# Reading antibody mutations against FliS

The target is FliS from Planctomycetota, a chaperone involved in flagellar protein export. Its binding site is mostly helical, with a hydrophobic patch bordered by charged side chains.

Target sequence: MKGLETYQENTIITQSPGRIVVMLYDGAIKFLRYAITEMQAGNHEEKAKYMNKAEDIITELDTVLDMETGGEIAVNLRALYTFMIKNIHEGNIKKDPTKLEEVIKLLEELNQSWKAITN

The starting binder is an antibody Fv: VH: EVQLVESGGGLVQPGGSLRLSCATSGFTFSEYWMSWVRQAPGKGLVWIGEVDPDGSTTNYTPSLKDQFTISRDNAKNTLYLQMNSLRAEDTAVYYCTRLGSFDEGGSLFAMDYWGQGTLVTVSS VL: DIQMTQSPSSLSASVGDRVTITCRASQDVSRFLNWYQQKPGKAPKLLIYYASSLHSGVPSRFSGSGSGTDFTFTISSLQPEDIATYYCQQNWYGPYTFGQGTKLEIK

A model of the two together, with the target as the first chain:
């Protein structure tokens, strides 16, 4: 994800991203994996619980974006978070775990970049 | 009712080792990040480190990372702090803390519950 | 590491007074700034998280404000049970660092 690499460079100029971001990403990935496991086991109530927890985390990631100093990268991240939420909803409606796996992959790629620059 | 109870403190000689435990109850331990904080007598609070819900990720104050190891046993609802090569400046009350959750009604990883602490004294 | 500096280090105030404590971070910590109360011989207790959000069960006379590097904690009307040492703590960057504390006493 090339956009995050540029965000890292801009963060060196203004402020490094916080450790909280990594913790939120790890949480979202974990809950989406739990949701996939429950979906495949037919446990739809537990699946919905973990999907909601992952969506809450992605919403918090959106809330902590620094739109004033993050510029174009913050806008692009917000668009990615919107895409992730839509994929989670589609995966739930269609009972399609590949939609959740797409979100996990995006989160993992972004989190690798965050971990490289987090204290 | 959330409860965190530290144990394992006591007197230890310089260079010695000690393992602290924190027994937890009243919440789903395996869903929370946990942390250790210490306070030397009459001094302020110093963050030691943290461990994620499944135990796979740990982070430490850099000057302490070679000396302390945080772990957890989710089957026993227990957090651990292994302390090695102890020195006089490690004399402190050691607190177990829970990092609050990210969702509505949480505390965005603030230390929302604390144990009462266990005293470790490093003295010859 | 982010240095957290509280002002003042100690203060005396009368019951009913408005009390203000400030906390300055050496780097921008966004709104990830928490306030804790520690009474003598007790463990710290969370009062405020995310700069201004009251933790459950905390009386409304406590408040916090600020973002970035400059933060304020306020007790609108001091009560006798508010005698304690107060700590700010940032949890944006690891290591999560505390201020040196502010000891509050009754005149």
């Amino acid at each position: 994800m090339k956009g995050l690499e540029t965000y890292q460079e801009n963060t060196i100029i203004t402020q490094s991203p916080g450790r909280i971001v990594v913790m939120l990403y790890d949480g979202a990935i974990k809950f989406l994996r739990y949701a996939i496991t429950e979906m495949q086991a037919g446990n739809h109530e537990e699946k919905a619980k973990y999907m909601n927890k992952a969506e809450d985390i992605i919403t918090e990631l959106d809330t902590v974006l620094d739109m004033e100093t993050g510029g174009e990268i913050a806008v692009n991240l917000r668009a990615l978070y919107t895409f992730m939420i839509k994929n989670i909803h589609e995966g739930n409606i269609k009972k399609d775990p590949t939609k959740l796996e797409e979100v996990i992959k995006l989160l993992e790629e972004l989190n690798q970049s965050w971990k490289a620059i987090t204290n | 009712e959330v409860q965190l109870v530290e144990s394992g403190g006591g007197l230890v000689q310089p260079g010695g080792s000690l393992r602290l435990s924190c027994a937890t109850s009243g919440f789903t331990f395996s869903e929370y990040w946990m942390s250790w904080v210490r306070q030397a007598p009459g001094k302020g609070l110093v963050w030691i480190g943290e461990v994620d819900p499944d135990g796979s990720t740990t982070n430490y104050t850099p000057s302490l990372k070679d000396q302390f190891t945080i772990s957890r046993d989710n089957a026993k609802n227990t957090l651990y702090l292994q302390m090695n090569s102890l020195r006089a400046e490690d004399t402190a009350v050691y607190y177990c803390t829970r990092l609050g959750s990210f969702d509505e009604g949480g505390s965005l990883f603030a230390m929302d519950y604390w144990g009462q602490g266990t005293l470790v004294t490093v003295s010859s | 590491d982010i240095q957290m500096t509280q002002s003042p280090s100690s203060l005396s105030a009368s019951v009913g007074d408005r009390v203000t404590i400030t906390c300055r971070a050496s780097q921008d910590v966004s709104r990830f700034l928490n306030w804790y109360q520690q009474k003598p011989g007790k463990a710290p207790k969370l009062l405020i998280y995310y700069a201004s959000s009251l933790h459950s069960g905390v009386p409304s006379r406590f408040s916090g404000s600020g973002s970035g590097t400059d933060f304020t904690f306020t007790i609108s009307s001091l009560q006798p049970e508010d005698i304690a040492t107060y700590y700010c703590q940032q949890n944006w960057y690891g290591p999560y660092t505390f201020g040196q504390g502010t000891k509050l006493e009754i005149k």

Binder residues are marked heavy or light and numbered sequentially along each chain. All structures and outcomes here are computed predictions, unverified by experiment. Each candidate is built from and compared with the parent sequence, meaning the best design so far.

## 1. Heavy positions 54 and 57

The first candidate changes heavy CDR-H2, with D to S at position 54 and T to N at position 57. Heavy D54 forms a salt bridge with target K30, while heavy T57 has no consistent contact.

Think of this pair as a predicted downgrade to binding. No reliable pose emerges. Serine cannot keep the salt bridge, which may matter, but either mutation could be responsible.

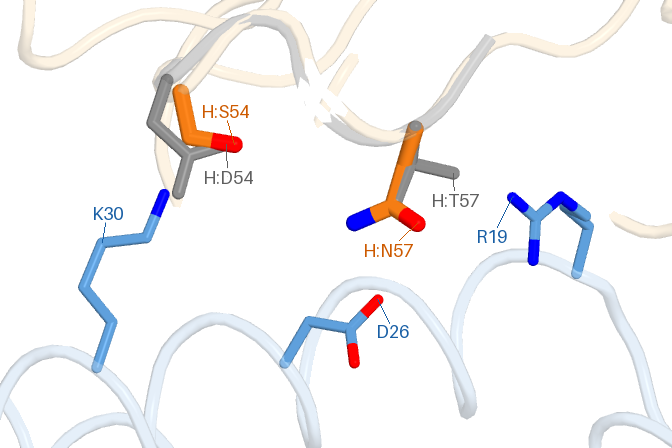
Heavy D54S and T57N overlaid on the parent pose near target R19, D26 and K30, with old side chains gray, new ones orange and target residues blue. Only one of the repeated predictions is pictured each time, with dashes for its possible hydrogen bonds; only those that persist from model to model count as bonds in the text.

## 2. Light position 91

Next comes N to M at position 91, in light CDR-L3. The asparagine only grazes target I20.

Following this mutation, the target is expected to be bound less well than by the parent sequence. Methionine seems a natural partner for isoleucine, yet the placement becomes uncertain, and the contacts do not explain why.

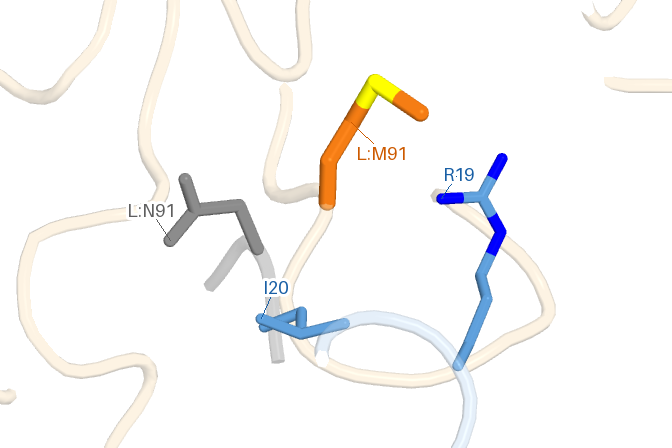
Light N91M with target R19 and I20.

## 3. Light position 94

This candidate carries G to R at light position 94, where glycine brushes target R19 and N119.

The binding outlook is likely negative. The model finds no dependable pose. A long, positive side chain may be unwelcome so close to target R19, or the loop may need glycine's flexibility.

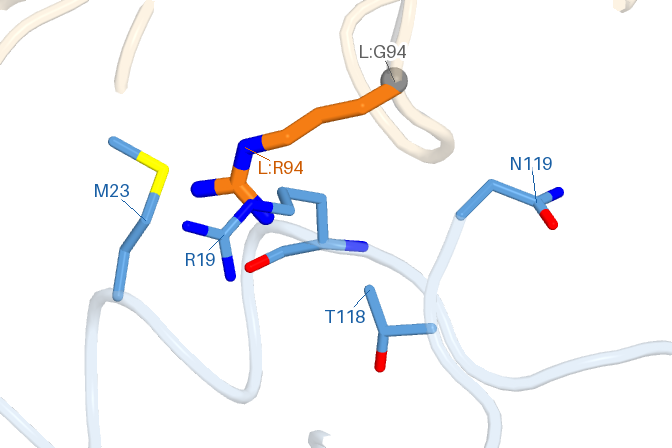
Light G94R overlaid on the parent pose near target R19, M23, T118 and N119.

## 4. Heavy position 109

In heavy CDR-H3, the mutation is F to W at position 109. The phenylalanine rests against the hydrophobic patch at target I20, M23 and L24.

Under this mutation, predicted affinity goes down. The complex has no convincing arrangement, perhaps because tryptophan is too large for a space that phenylalanine already fills.

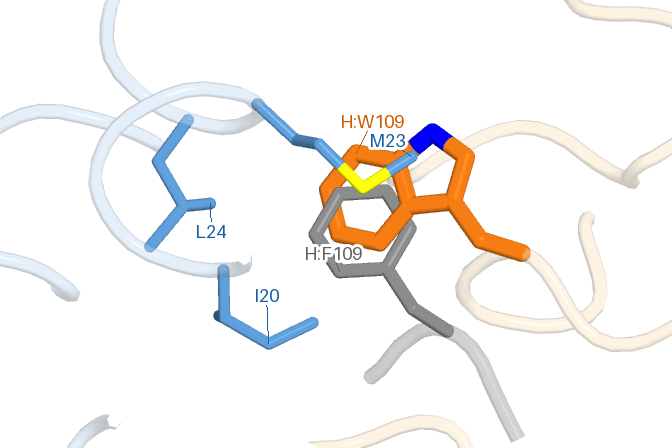
Heavy F109W with target I20, M23 and L24.

## 5. Heavy position 102

The same loop receives F to L at position 102. Heavy F102 lies against target L24, F31 and I57.

Assuming the binder acquires this leucine, the modelled complex is less stable. Its pose is unresolved. Leucine is still hydrophobic, so the ring's size and flat shape probably matter here.

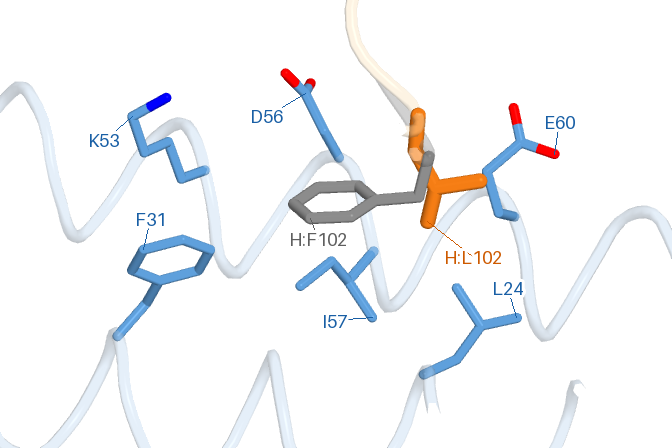
Heavy F102L overlaid on the parent pose near target L24, F31 and I57.

## 6. Light position 93

Here the mutation is Y to D at light position 93. The tyrosine hydrogen-bonds to the backbone of target S16 and leans on S16 and P17.

Think of the aspartate as a likely setback for binding. No trustworthy pose remains. A short, negative side chain may suit this spot poorly, although the contacts cannot establish that.

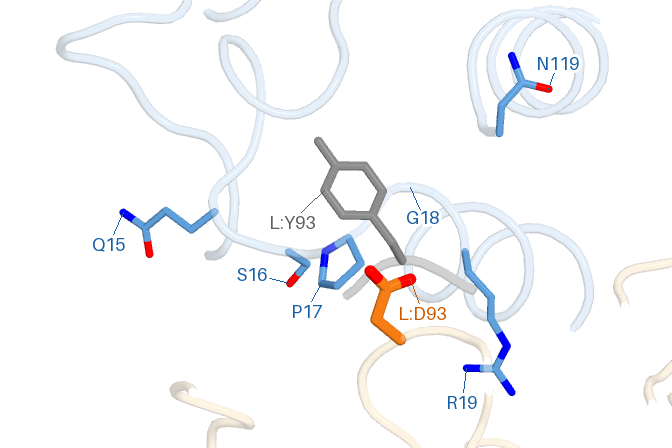
Light Y93D with target S16, P17 and G18.

## 7. Heavy position 52

Back in CDR-H2, the candidate has D to Y at heavy position 52. The aspartate makes only marginal contact with target K30.

With this mutation, the target is predicted to be held more weakly than by the parent sequence. The binder has no settled placement. Tyrosine adds bulk and removes a negative charge near a lysine, and either could be costly.

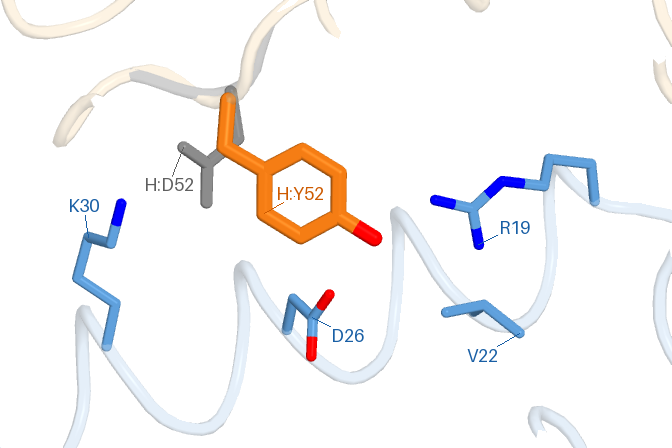
Heavy D52Y overlaid on the parent pose near target V22, D26 and K30.

## 8. Heavy positions 54 and 103

This candidate combines D to E at heavy position 54 with D to K at heavy position 103. The first aspartate pairs with target K30, and the second just reaches target K53.

The outlook for binding is likely unfavorable. Again the pose is uncertain. Glutamate keeps the charge but lengthens the side chain, while the new lysine could repel target K53. Their effects cannot be separated.

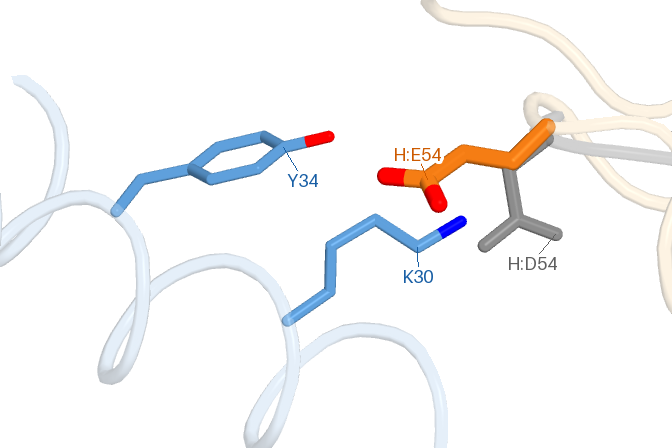
Heavy D54E overlaid on the parent pose near target K30 and Y34.

## 9. Light position 93

The mutation is Y to K at light position 93, replacing the tyrosine that touches target S16 and P17.

Under this mutation, computed affinity holds roughly steady. The lysine makes no lasting contact, and the pose shifts. Heavy E31 meets target K30, heavy W33 hydrogen-bonds to target D26, and heavy D52 forms a salt bridge with target K115. Meanwhile, heavy F102 leaves target F31, heavy F109 leaves target I20, and light W92 leaves target G18.

These gains and losses plausibly cancel. Tyrosine is therefore replaceable here, though not by every residue. The starting design remains the parent sequence.

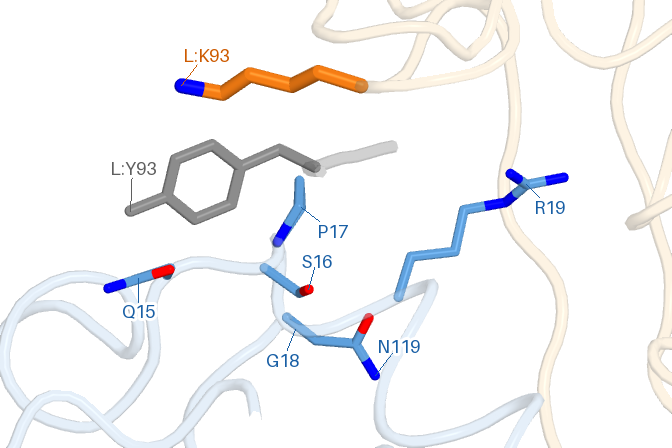
Light Y93K with target S16, P17 and G18.

## 10. Light position 94

This candidate has G to N at light position 94, the glycine that skims target R19 and N119.

Assuming the binder takes on this asparagine, the complex is expected to be less stable. No reliable pose is found. Since neutral asparagine and charged arginine both fare worse, limited room or backbone geometry is a likelier explanation than charge alone.

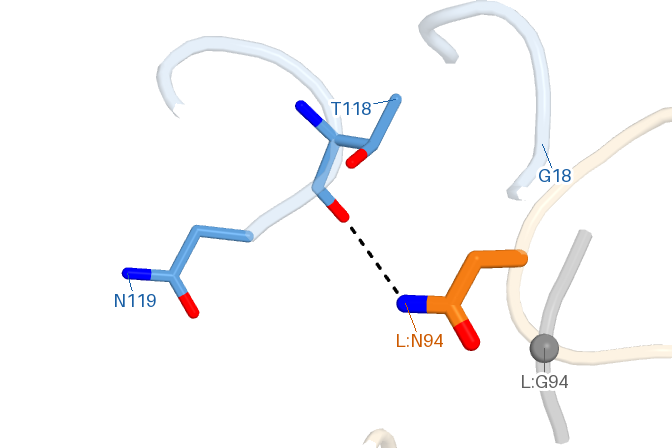
Light G94N with target G18, T118 and N119.

## 11. Light position 32

In light CDR-L1, the mutation is F to Y at position 32. The phenylalanine sits against target I20 and V64.

Think of this tyrosine as a predicted upgrade to binding. It keeps the contact with target I20 and, although it no longer rests on V64, hydrogen-bonds to target E60. Heavy F102 and light Y50 also reach E60, while heavy F102 loses target F31.

Tyrosine probably suits this boundary because its ring covers hydrophobic surface while its hydroxyl serves a neighboring carboxylate. This candidate becomes the parent sequence.

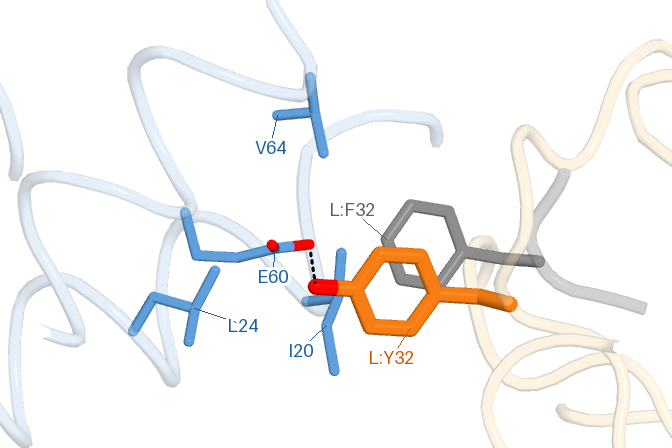
Light F32Y with target I20, E60 and V64.

## 12. Heavy position 106 and light position 91

This candidate joins G to F at heavy position 106 with N to M at light position 91. The glycine has no regular target contact, and the asparagine grazes target I20.

Following these mutations, the target is predicted to be bound far better than by the parent sequence. Heavy F106 lies against target I57 and E60, while light M91 still only brushes I20. The pose shifts, moving heavy F102 off target D56 and E60 and onto M23, G27 and F31. Heavy D103 stops packing against target K53.

Broader hydrophobic coverage is a plausible reason. However, the phenylalanine is never tested alone, so the credit belongs to the pair, even though the methionine fared worse by itself in the starting design. Both mutations enter the parent sequence.

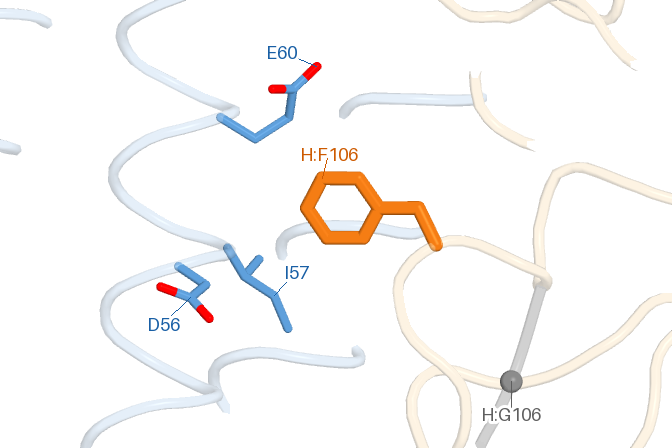
Heavy G106F near target D56, I57 and E60, with the previous binder overlaid on the new pose.

## 13. Heavy positions 103 and 106

The mutations are D to N at heavy position 103 and F to L at heavy position 106. The aspartate lightly contacts target K30, F31 and K53, and the phenylalanine covers target I57 and E60.

The binding outlook is likely strongly negative. Heavy L106 keeps target E60 but loses I57, and heavy N103 only grazes target F31 and K53. Reduced hydrophobic coverage, the loss of a negative charge near target lysines, or both could account for the drop.

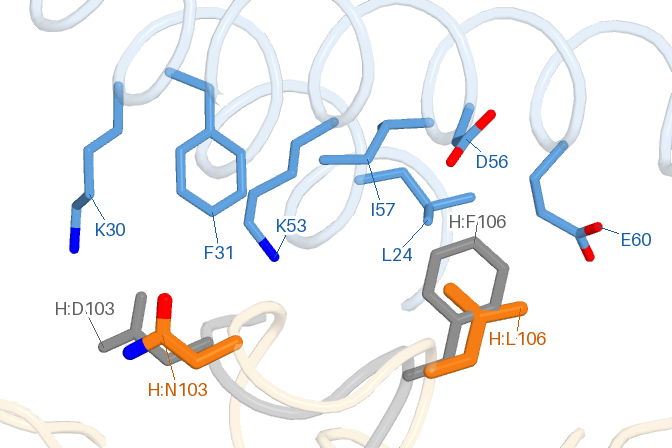
Heavy D103N and F106L with target K30, F31, K53, I57 and E60.

## 14. Heavy position 108

This candidate carries L to I at heavy position 108, where leucine rests on target M23.

Under this mutation, predicted affinity goes up. Isoleucine keeps the same partner. Elsewhere, heavy D103 gains a backbone hydrogen bond to target K53, and light Y32 loses its packing against target E60 but keeps the hydrogen bond. Isoleucine branches closer to the backbone, which may subtly reshape CDR-H3. The mutation is carried into the parent sequence.

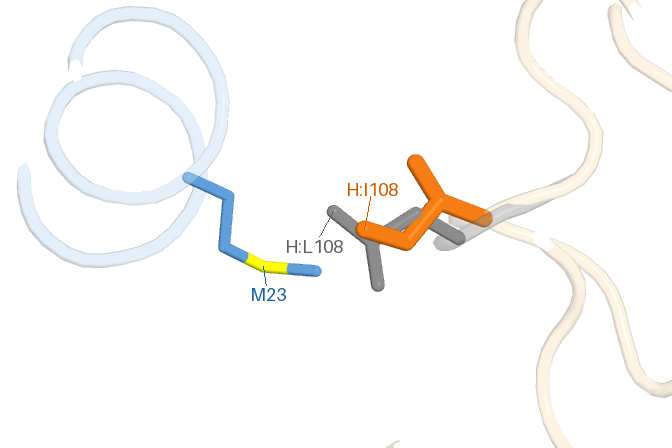
Heavy L108I with target M23.

## 15. Light positions 32 and 92

Here Y to K at light position 32 accompanies W to Q at light position 92. The tyrosine touches target I20 and hydrogen-bonds to E60. The tryptophan covers target S16, I20 and V64, with a backbone hydrogen bond to S16.

Assuming the binder acquires both, the modelled complex is far less stable. It has no credible pose. Lysine could in principle pair with target E60, but replacing both rings with polar side chains probably leaves target I20 poorly covered.

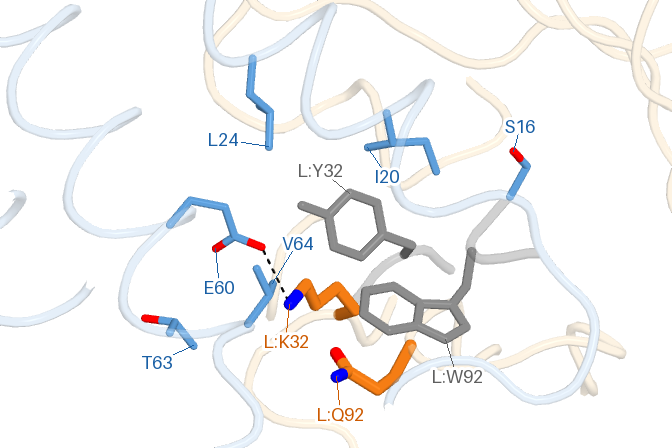
Light Y32K and W92Q with target S16, I20, E60 and V64.

## 16. Light positions 92 and 96

This candidate pairs W to F at light position 92 with Y to V at light position 96. The tryptophan contacts target S16, I20 and V64, while the tyrosine lies along target R19 and hydrogen-bonds to it.

Think of the pair as roughly neutral for predicted binding. Light F92 keeps only target V64, and light V96 hardly reaches R19. However, light M91 gains a backbone hydrogen bond to target R19 and light Y32 packs against target E60 again, while heavy D103 loses its bond to target K53. The new contacts may offset the losses. The parent sequence is unchanged.

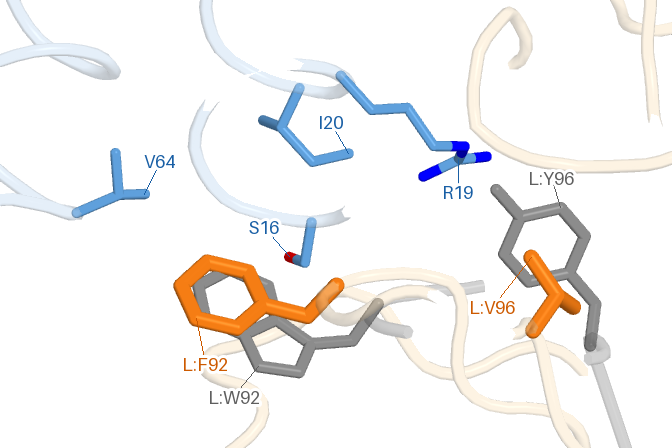
Light W92F and Y96V with target S16, R19, I20 and V64.

## What the predictions favor against FliS

The best design is candidate 14, which carries light F32Y and N91M with heavy G106F and L108I. Its modelled interface is confident, and its predicted binding is far better than that of the starting design.

Final sequence: VH: EVQLVESGGGLVQPGGSLRLSCATSGFTFSEYWMSWVRQAPGKGLVWIGEVDPDGSTTNYTPSLKDQFTISRDNAKNTLYLQMNSLRAEDTAVYYCTRLGSFDEGFSIFAMDYWGQGTLVTVSS VL: DIQMTQSPSSLSASVGDRVTITCRASQDVSRYLNWYQQKPGKAPKLLIYYASSLHSGVPSRFSGSGSGTDFTFTISSLQPEDIATYYCQQMWYGPYTFGQGTKLEIK

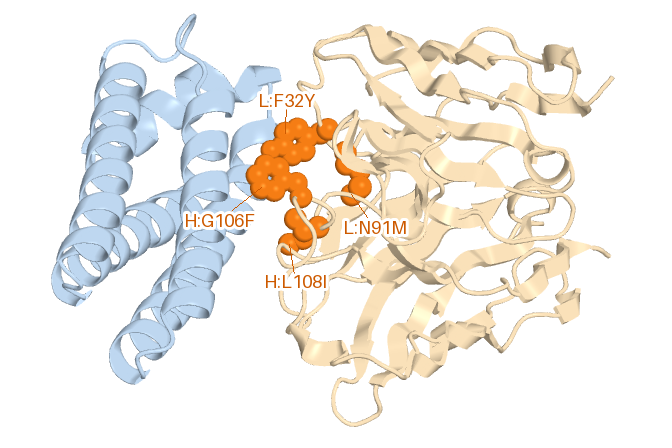
The final complex, with the target pale blue, the binder pale orange and side chains that differ from the start as orange spheres.

The predictions favor broad hydrophobic coverage of target I20, M23, L24, F31 and I57. Phenylalanines at heavy positions 102, 106 and 109 supply much of it, while heavy W33 and I108 cover target M23.

The charged border favors polar partners. Heavy E50 forms a salt bridge with target R19, and light Y32 and Y50 hydrogen-bond to target E60. Light W92 and Y96 also contribute contacts, but tolerate a joint change to smaller hydrophobic residues.

The predictions argue against leucine at heavy 102, tryptophan at heavy 109, aspartate at light 93, and replacing the glycine at light 94. They also discourage making light 32 and 92 polar together. Every candidate that alters the aspartates at heavy 52, 54 or 103 fares worse, though only position 52 is tested alone.